# A minibinder for a SEFIR domain-containing protein from Bacillales

Target: MSQRNPKVFVSYSWDNIEHQQWVVDLTNGLRRKGIDATMDLFQTQQKTVNLNRMMIENIKQSDYVVVVLTEEYAKKADNFQGGVGFETLLTIPDIKNNLSKLIFIMRHNGDYTKVFPFHVRDIYAIDFSNDNQFESKLEELIYKIYDVPLYEVDPIGIMPDLKPWDK

Starting binder: MTRLAIIIKIYLVQNFDGNTAKDLAETFDELAKEATDPLDKRVYEASAKESEKYIGNEEAAQEMLRKIWEILVRALLEDYKAKQ

The predicted pose of the binder on its target:
């Protein structure tokens, strides 16, 4: 068995203290399920570390980056407007082939369209907005990280012998 | 992979305080020293110099990140076009 702990970096915006704690709870929830998940606050507890270098290396070494979309996250991401468009980068195979590294989840206040940056619209994101569903959505995320389908898929069966109806 | 990690860091993660410019300048200086590809080295050196312009200027952090992103992205596009 060459099974190792998946490495995950959690990317989020500093919306408020409730959101920061929520991301801590998410990250620790992943860790309790065998995922080597980390986030910026876990790194900043180490005073002697170059924080930007550490984060770049964590992203580089991770299997996935979990992006926590909120309205504030989208606003900050959209501040890159007016430069080279992100869609143009997607035409470069090295960039396009690494998009599967990103797993999107979202927290919205009823309008999910406000949490997507302009350049990443129409991407599936696991909806964590209802806290009553946190555990089921966390399970969905864990299955995604471990690359395990939620449902079994039956093989395609034998084509039946179909004939016109006898009338 | 290092270029993509930097782009992801700049574009998707914006959780920095007022030391962001100094920390990025130091990071890019370190990456430039490690770079074996001449284009990477020039790009990281340019990114470090751009970051230095914003040291102590927390109000302009987003403008700095946008400028760094443009430096990195332009270099990737130019390199890709040159290798068609």
């Amino acid at each position: 068995m060459s099974q190792r702990n998946p490495k995950v970096f959690v990317s989020y915006s500093w919306d408020n203290i409730e959101h920061q704690q929520w991301v801590v709870d998410l990250t620790n929830g992943l860790r309790r399920k065998g995922i080597d998940a980390t986030m910026d606050l876990f790194q900043t507890q180490q005073k002697t570390v170059n924080l930007n270098r550490m984060m770049i290396e964590n992203i580089k070494q991770s299997d996935y980056v979990v992006v926590v979309l909120t309205e504030e996250y989208a606003k900050k991401a959209d501040n890159f407007q007016g430069g080279v468009g992100f869609e143009t980068l997607l035409t470069i195979p090295d960039i396009k082939n690494n998009l599967s590294k990103l797993i999107f989840i979202m927290r919205h206040n009823g309008d999910y369209t406000k949490v997507f940056p302009f350049h990443v619209r129409d991407i599936y994101a696991i909806d964590f907005s209802n806290d009553n569903q946190f555990e089921s959505k966390l399970e969905e995320l864990i299955y995604k990280i471990y690359d395990v389908p939620l449902y079994e898929v039956d093989p395609i069966g034998i084509m039946p012998d179909l004939k016109p109806w006898d009338k | 992979m290092t270029r993509l990690a930097i782009i992801i860091k700049i574009y998707l993660v914006q959780n920095f305080d007022g030391n962001t410019a100094k920390d990025l300048a130091e990071t890019f200086d370190e990456l430039a020293k490690e770079a074996t590809d001449p284009l990477d080295k020039r790009v990281y050196e340019a990114s470090a110099k751009e970051s230095e312009k914003y040291i102590g200027n927390e109000e302009a952090a987003q403008e700095m990140l946008r400028k760094i992103w443009e430096i990195l992205v332009r270099a990737l596009l130019e390199d890709y076009k040159a290798k068609q």

Every structure and binding outcome here is predicted by computer, not measured.

## The binder's first two helices

What does L12K/Q14Y do, when binder L12 rests on target Y73 and binder Q14 has no steady partner?

Prediction: The variant comes out behind the starting design, which remains the template. Its placement is uncertain, but charged lysine may suit the aromatic Y73 less than leucine does.

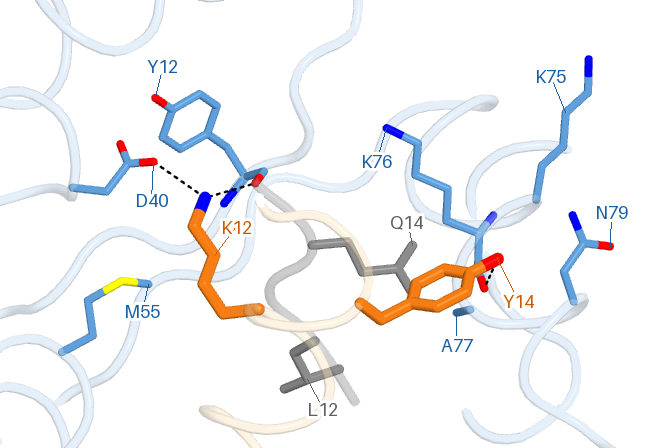
L12K/Q14Y near target Y12, D40 and K76, with old side chains gray, new ones orange and target residues blue. In every panel, a dashed line is a polar contact in that particular model; the text counts only contacts that most of the models share.

What about L4A/I6M/I10V/E34Q? Binder L4 contacts target N98, I6 meets target I56, I10 grazes target F80, and E34 forms a salt bridge with target R53.

Prediction: It falls behind, with no reliable pose. Smaller hydrophobic side chains or the lost charge could be responsible.

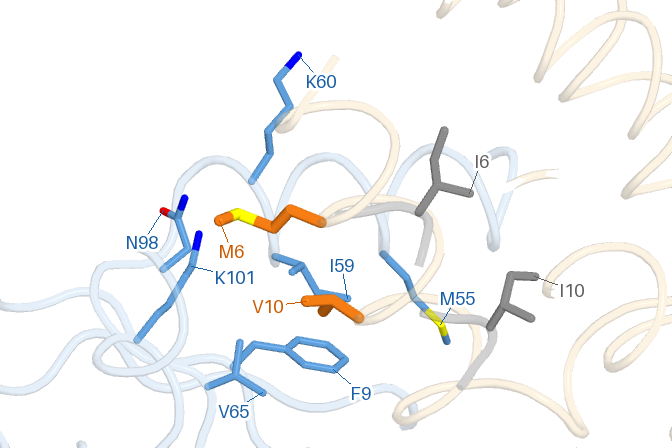
I6M/I10V overlaid on the template's pose, near target F9, I59 and K60.

How does L4P/L12Y fare, replacing the leucines against target N98 and Y73?

Prediction: Far behind, and it cannot be placed confidently. Proline may disrupt helix 1, though tyrosine's bulk could also matter.

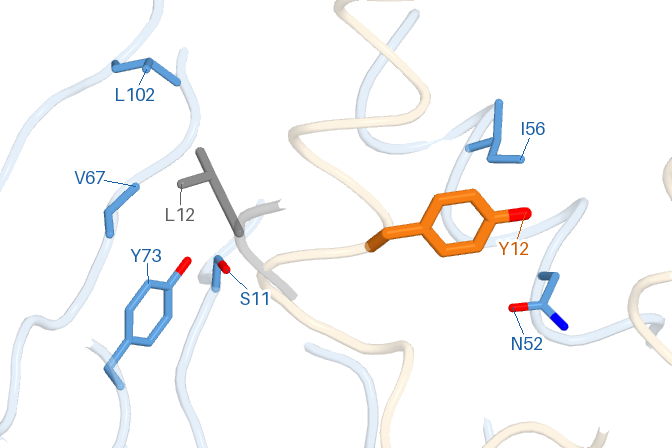
L12Y overlaid on the template's pose, near target V67, Y73 and L102.

And L4D/Y11F, where binder L4 touches target N98 and Y11 lies against target F80 and H119?

Prediction: The two designs come out level, so the template stays. D4 only brushes target K60, while F11 moves to target N52, M55 and I56, perhaps trading one patch for a comparable one.

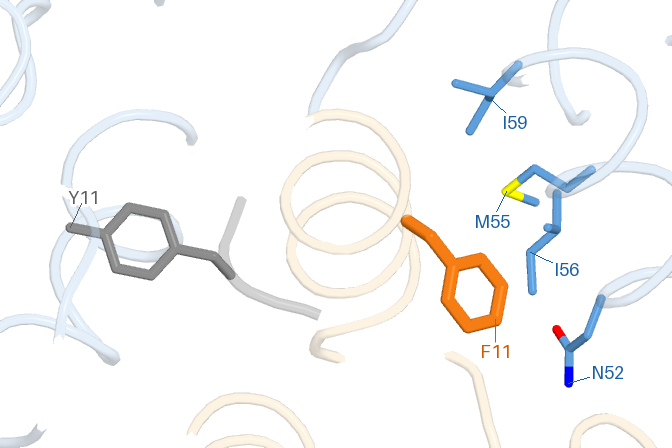
Y11F near target N52, M55 and I56, with the old binder overlaid on the new pose.

What follows from T2Y/D23L/T27S/R66F? Binder T2 and T27 hydrogen-bond to target K60 and N50, respectively. T27 also contacts target N52 and R53, D23 grazes target N52, and R66 leans on target F80.

Prediction: This variant lands far behind, without a dependable pose. Replacing polar groups with bulky, oily ones may hurt, but no mutation can be singled out.

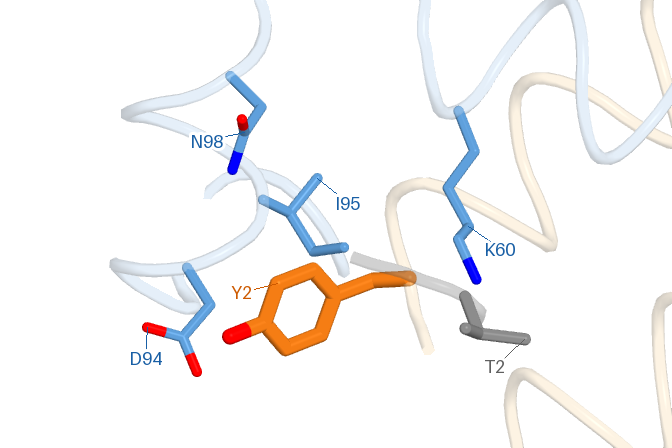
T2Y overlaid on the template's pose, near target K60, D94 and N98.

What happens with K9F/F16M, given that binder K9 lies on target I56 and F16 lacks a steady contact?

Prediction: It comes out ahead and becomes the template. Binder F9 covers target N52, M55, I56 and I59, while M16 reaches target F9, D40 and M55. This largely hydrophobic surface probably favors a ring over a charge, although either mutation could drive the gain.

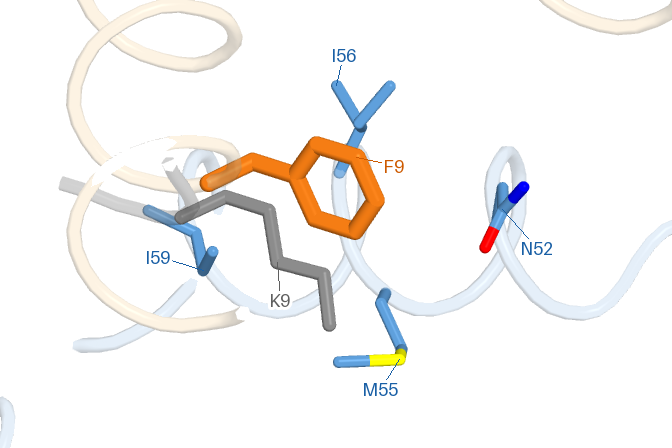
K9F beside target N52, M55, I56 and I59.

## Helices 1 and 4

How does Q14Y/L77S compare, with binder Q14 now on target F80 and L77 on target T88 and I92?

Prediction: Neither ahead nor behind, so it is not kept. Y14 spans target K76 and F80, possibly offsetting the much lighter contact of the small S77.

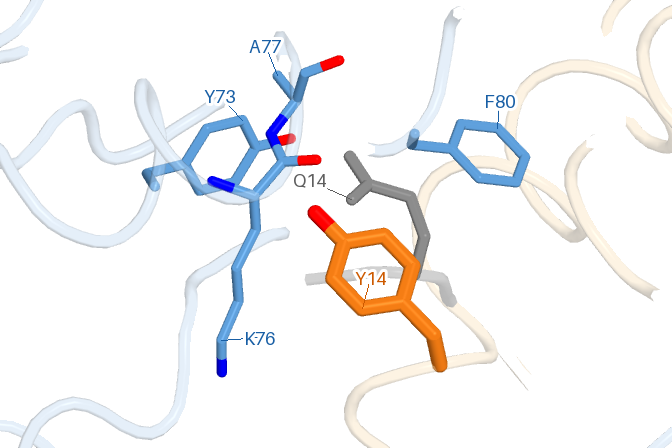
Q14Y beside target Y73, K76, A77 and F80.

What of T2S/Y11F? Binder T2 hydrogen-bonds to target K60, while Y11 contacts target F86 and H119 and hydrogen-bonds to the latter.

Prediction: Another tie leaves the template unchanged. S2 skims target N98 and F11 settles on target N52 and I56. New hydrogen bonds from binder Q14 and W69 to the target backbone may compensate for those lost.

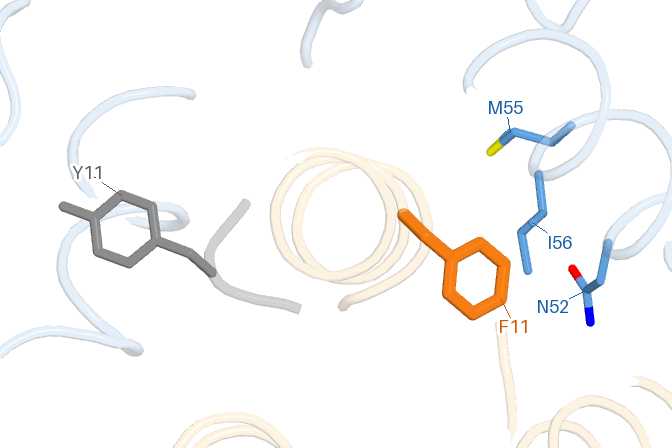
Y11F near target N52, M55 and I56, with the old binder overlaid on the new pose.

What does R3Q/Y11F/Q14H/Q62L bring? Binder R3 has no steady partner, Y11 meets target F86 and H119, Q14 rests on target F80, and Q62 grazes target K76, N79 and F80.

Prediction: The variant pulls ahead, and all four mutations enter the template. In a shifted pose, Q3 hydrogen-bonds to target K101 and the K60 backbone. F11 meets target N52 and I56, H14 target D40 and M55, and L62 target N79. Variants with Y11F only tied before, so the gain likely needs its companions.

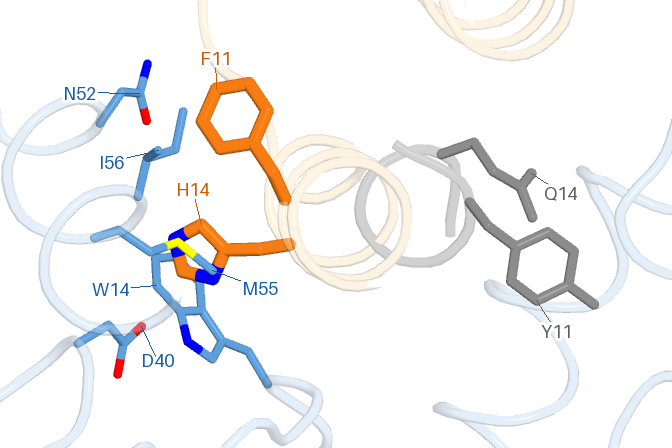
Y11F/Q14H near target D40, N52, M55 and I56, with the old binder overlaid on the new pose.

What is the effect of L24M/V73E, where binder L24 brushes target N52 and V73 sits on target V84, T88 and L89?

Prediction: It draws level and is set aside. M24 has no steady partner. E73 still touches target V84 and L89 and hydrogen-bonds to the target G85 backbone, which may help accommodate its charge.

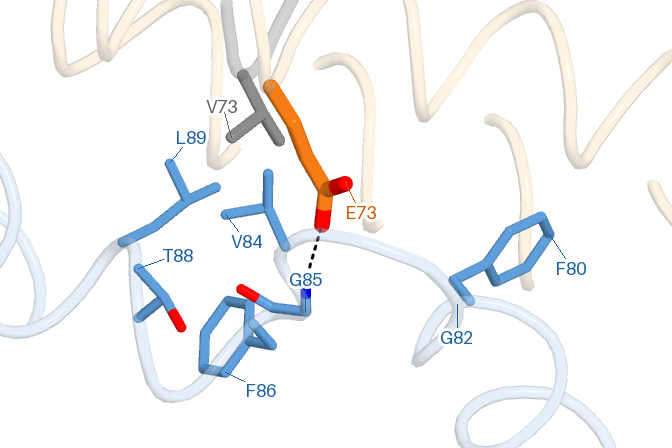
V73E beside target V84, G85, T88 and L89.

## The loops and adjoining helices

What comes of M1R/G18N, when binder M1 touches target I92 and I95 and G18 has no steady contact?

Prediction: Coming out ahead, it takes over as the template. R1 makes no lasting contact and N18 only skims target W14, so the contacts do not explain the gain.

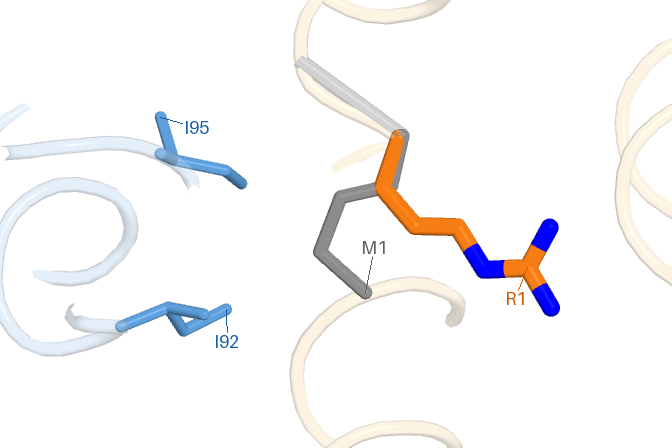
M1R near target I92 and I95.

How does I7E/I10W/V73I perform? Binder I7 contacts target I56, I59 and K60, I10 target S11, I59 and V65, and V73 target V84 and T88.

Prediction: It drops far behind. E7 loses target I56, W10 reaches target V67, Y73, L102 and F104, and I73 meets target V84 and L89. A charge beside target I59, or an oversized ring at position 10, may spoil the fit.

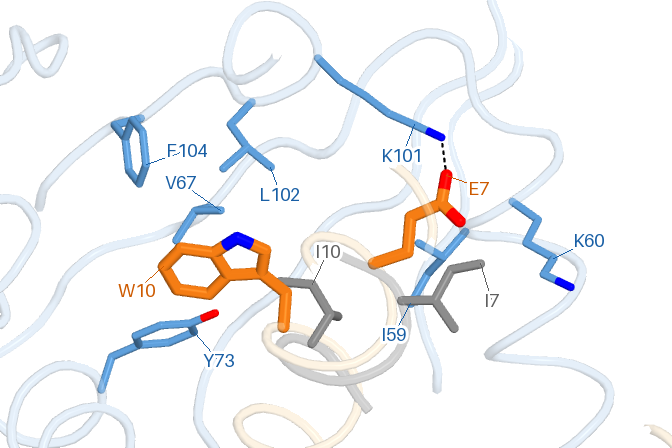
I7E/I10W near target I59, K60, V67, Y73 and L102.

What about F9V/N19Q, with binder F9 now against target A77 and F80, and N19 grazing target N52?

Prediction: The result is far behind the template. Q19 gains a hydrogen bond to target N52, but V9 has no steady contact. Valine is probably too short to replace the ring.

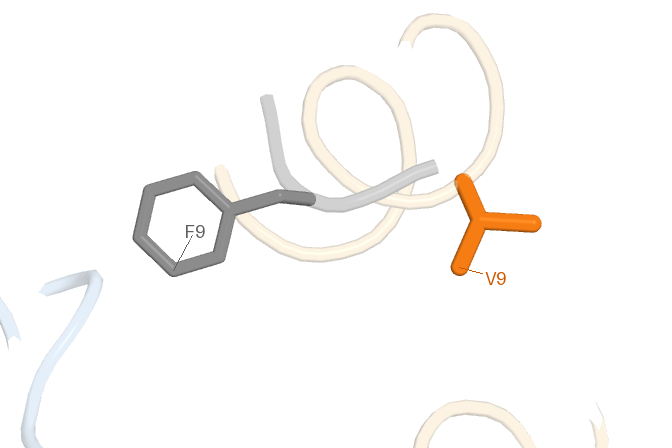
F9V, with the old binder overlaid on the new pose and no target residue close enough to draw.

Where does H14R/N18V/V73M land? Binder H14 lies on target D40 and M55, N18 brushes target W14, and V73 contacts target V84 and T88.

Prediction: Behind, even though R14 adds a salt bridge to target D40. V18 loses touch and M73 trades its partners for target L89. These losses, or binder Q3's lost bond to the target K60 backbone, may outweigh the charge pair.

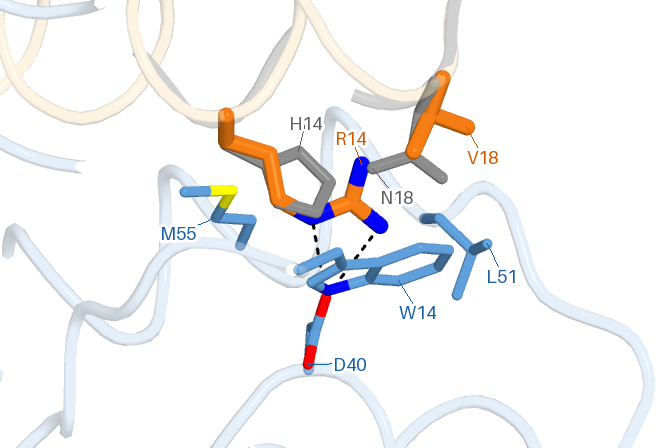
H14R/N18V near target W14, D40 and M55.

What does T2S/T20N/A46G change? Binder T2 touches target N98 and hydrogen-bonds to the target D94 backbone, while T20 and A46 have no steady partners.

Prediction: This variant moves ahead and is the new template. S2 only grazes target N98, and N20 and G46 stay unengaged. Binder D17 gains contact with target K76, and L76 with target I95, so the benefit may be indirect.

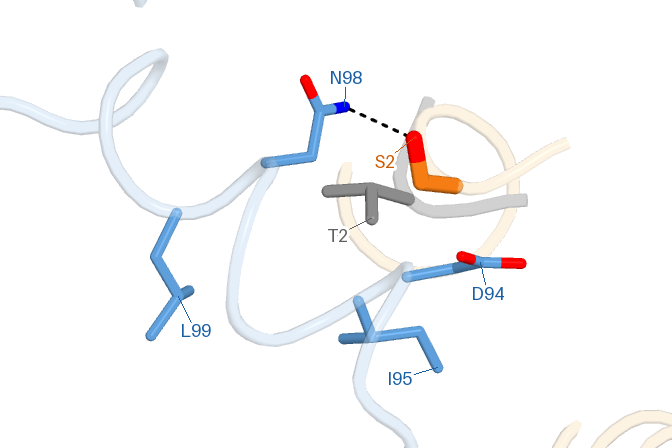
T2S near target D94, I95 and N98.

And F9I/E30Q/L31A? Binder F9 contacts target A77, F80 and F86, E30 forms a salt bridge with target R53, and L31 rests on target R53 and I56.

Prediction: It comes out behind and is dropped. I9 and A31 lose steady contact, and neutral Q30 merely brushes target R53. Lost hydrophobic bulk and the broken salt bridge are both plausible causes.

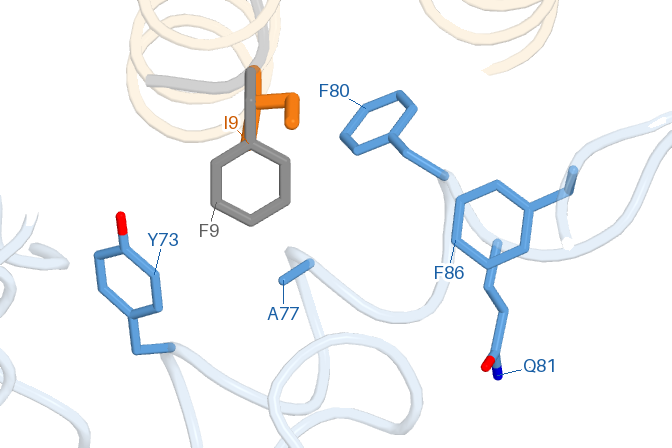
F9I near target A77, F80 and F86.

## What the target wants

The best design is the T2S/T20N/A46G variant, which also carries M1R/R3Q/K9F/Y11F/Q14H/F16M/G18N/Q62L. It comes out far ahead of the start in the prediction, with a confidently modelled interface.

Final binder: RSQLAIIIFIFLVHNMDNNNAKDLAETFDELAKEATDPLDKRVYEGSAKESEKYIGNEEAALEMLRKIWEILVRALLEDYKAKQ

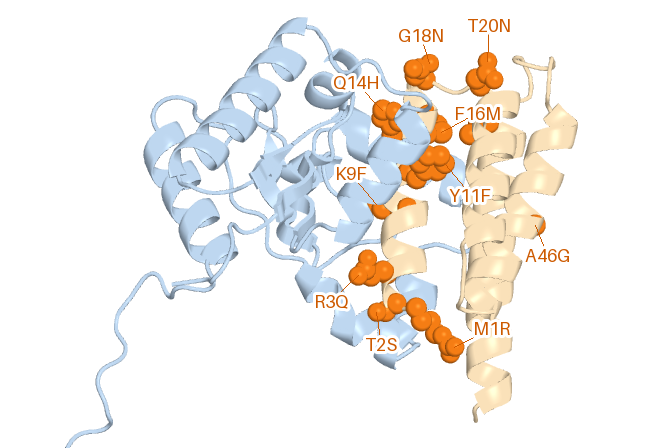
The final complex, with the target pale blue, the binder pale orange and mutated side chains as orange spheres.

The predictions favor hydrophobic coverage from helices 1 and 4. Binder F9 and W69 bring aromatic rings to target F80 and F86, with L12, V13, M16 and L65 also against target F80. Binder I10 fits target I59 and V65, and F11 covers target I56. Binder V73, L76, L77 and Y80 line the target stretch from V84 to I95, although variants with polar residues at 73 or 77 can tie.

Polar partners complete the modelled interface. Acidic binder E30 and E34 pair with target R53, and D17 with target K76. Binder T27 and R66 hydrogen-bond to target N50 and N79, respectively.

The predictions argue against shrinking binder F9, putting proline in helix 1, combining a charge at 7 with tryptophan at 10, or neutralizing the acids facing target R53. Every variant changes several residues, so these preferences remain inferences.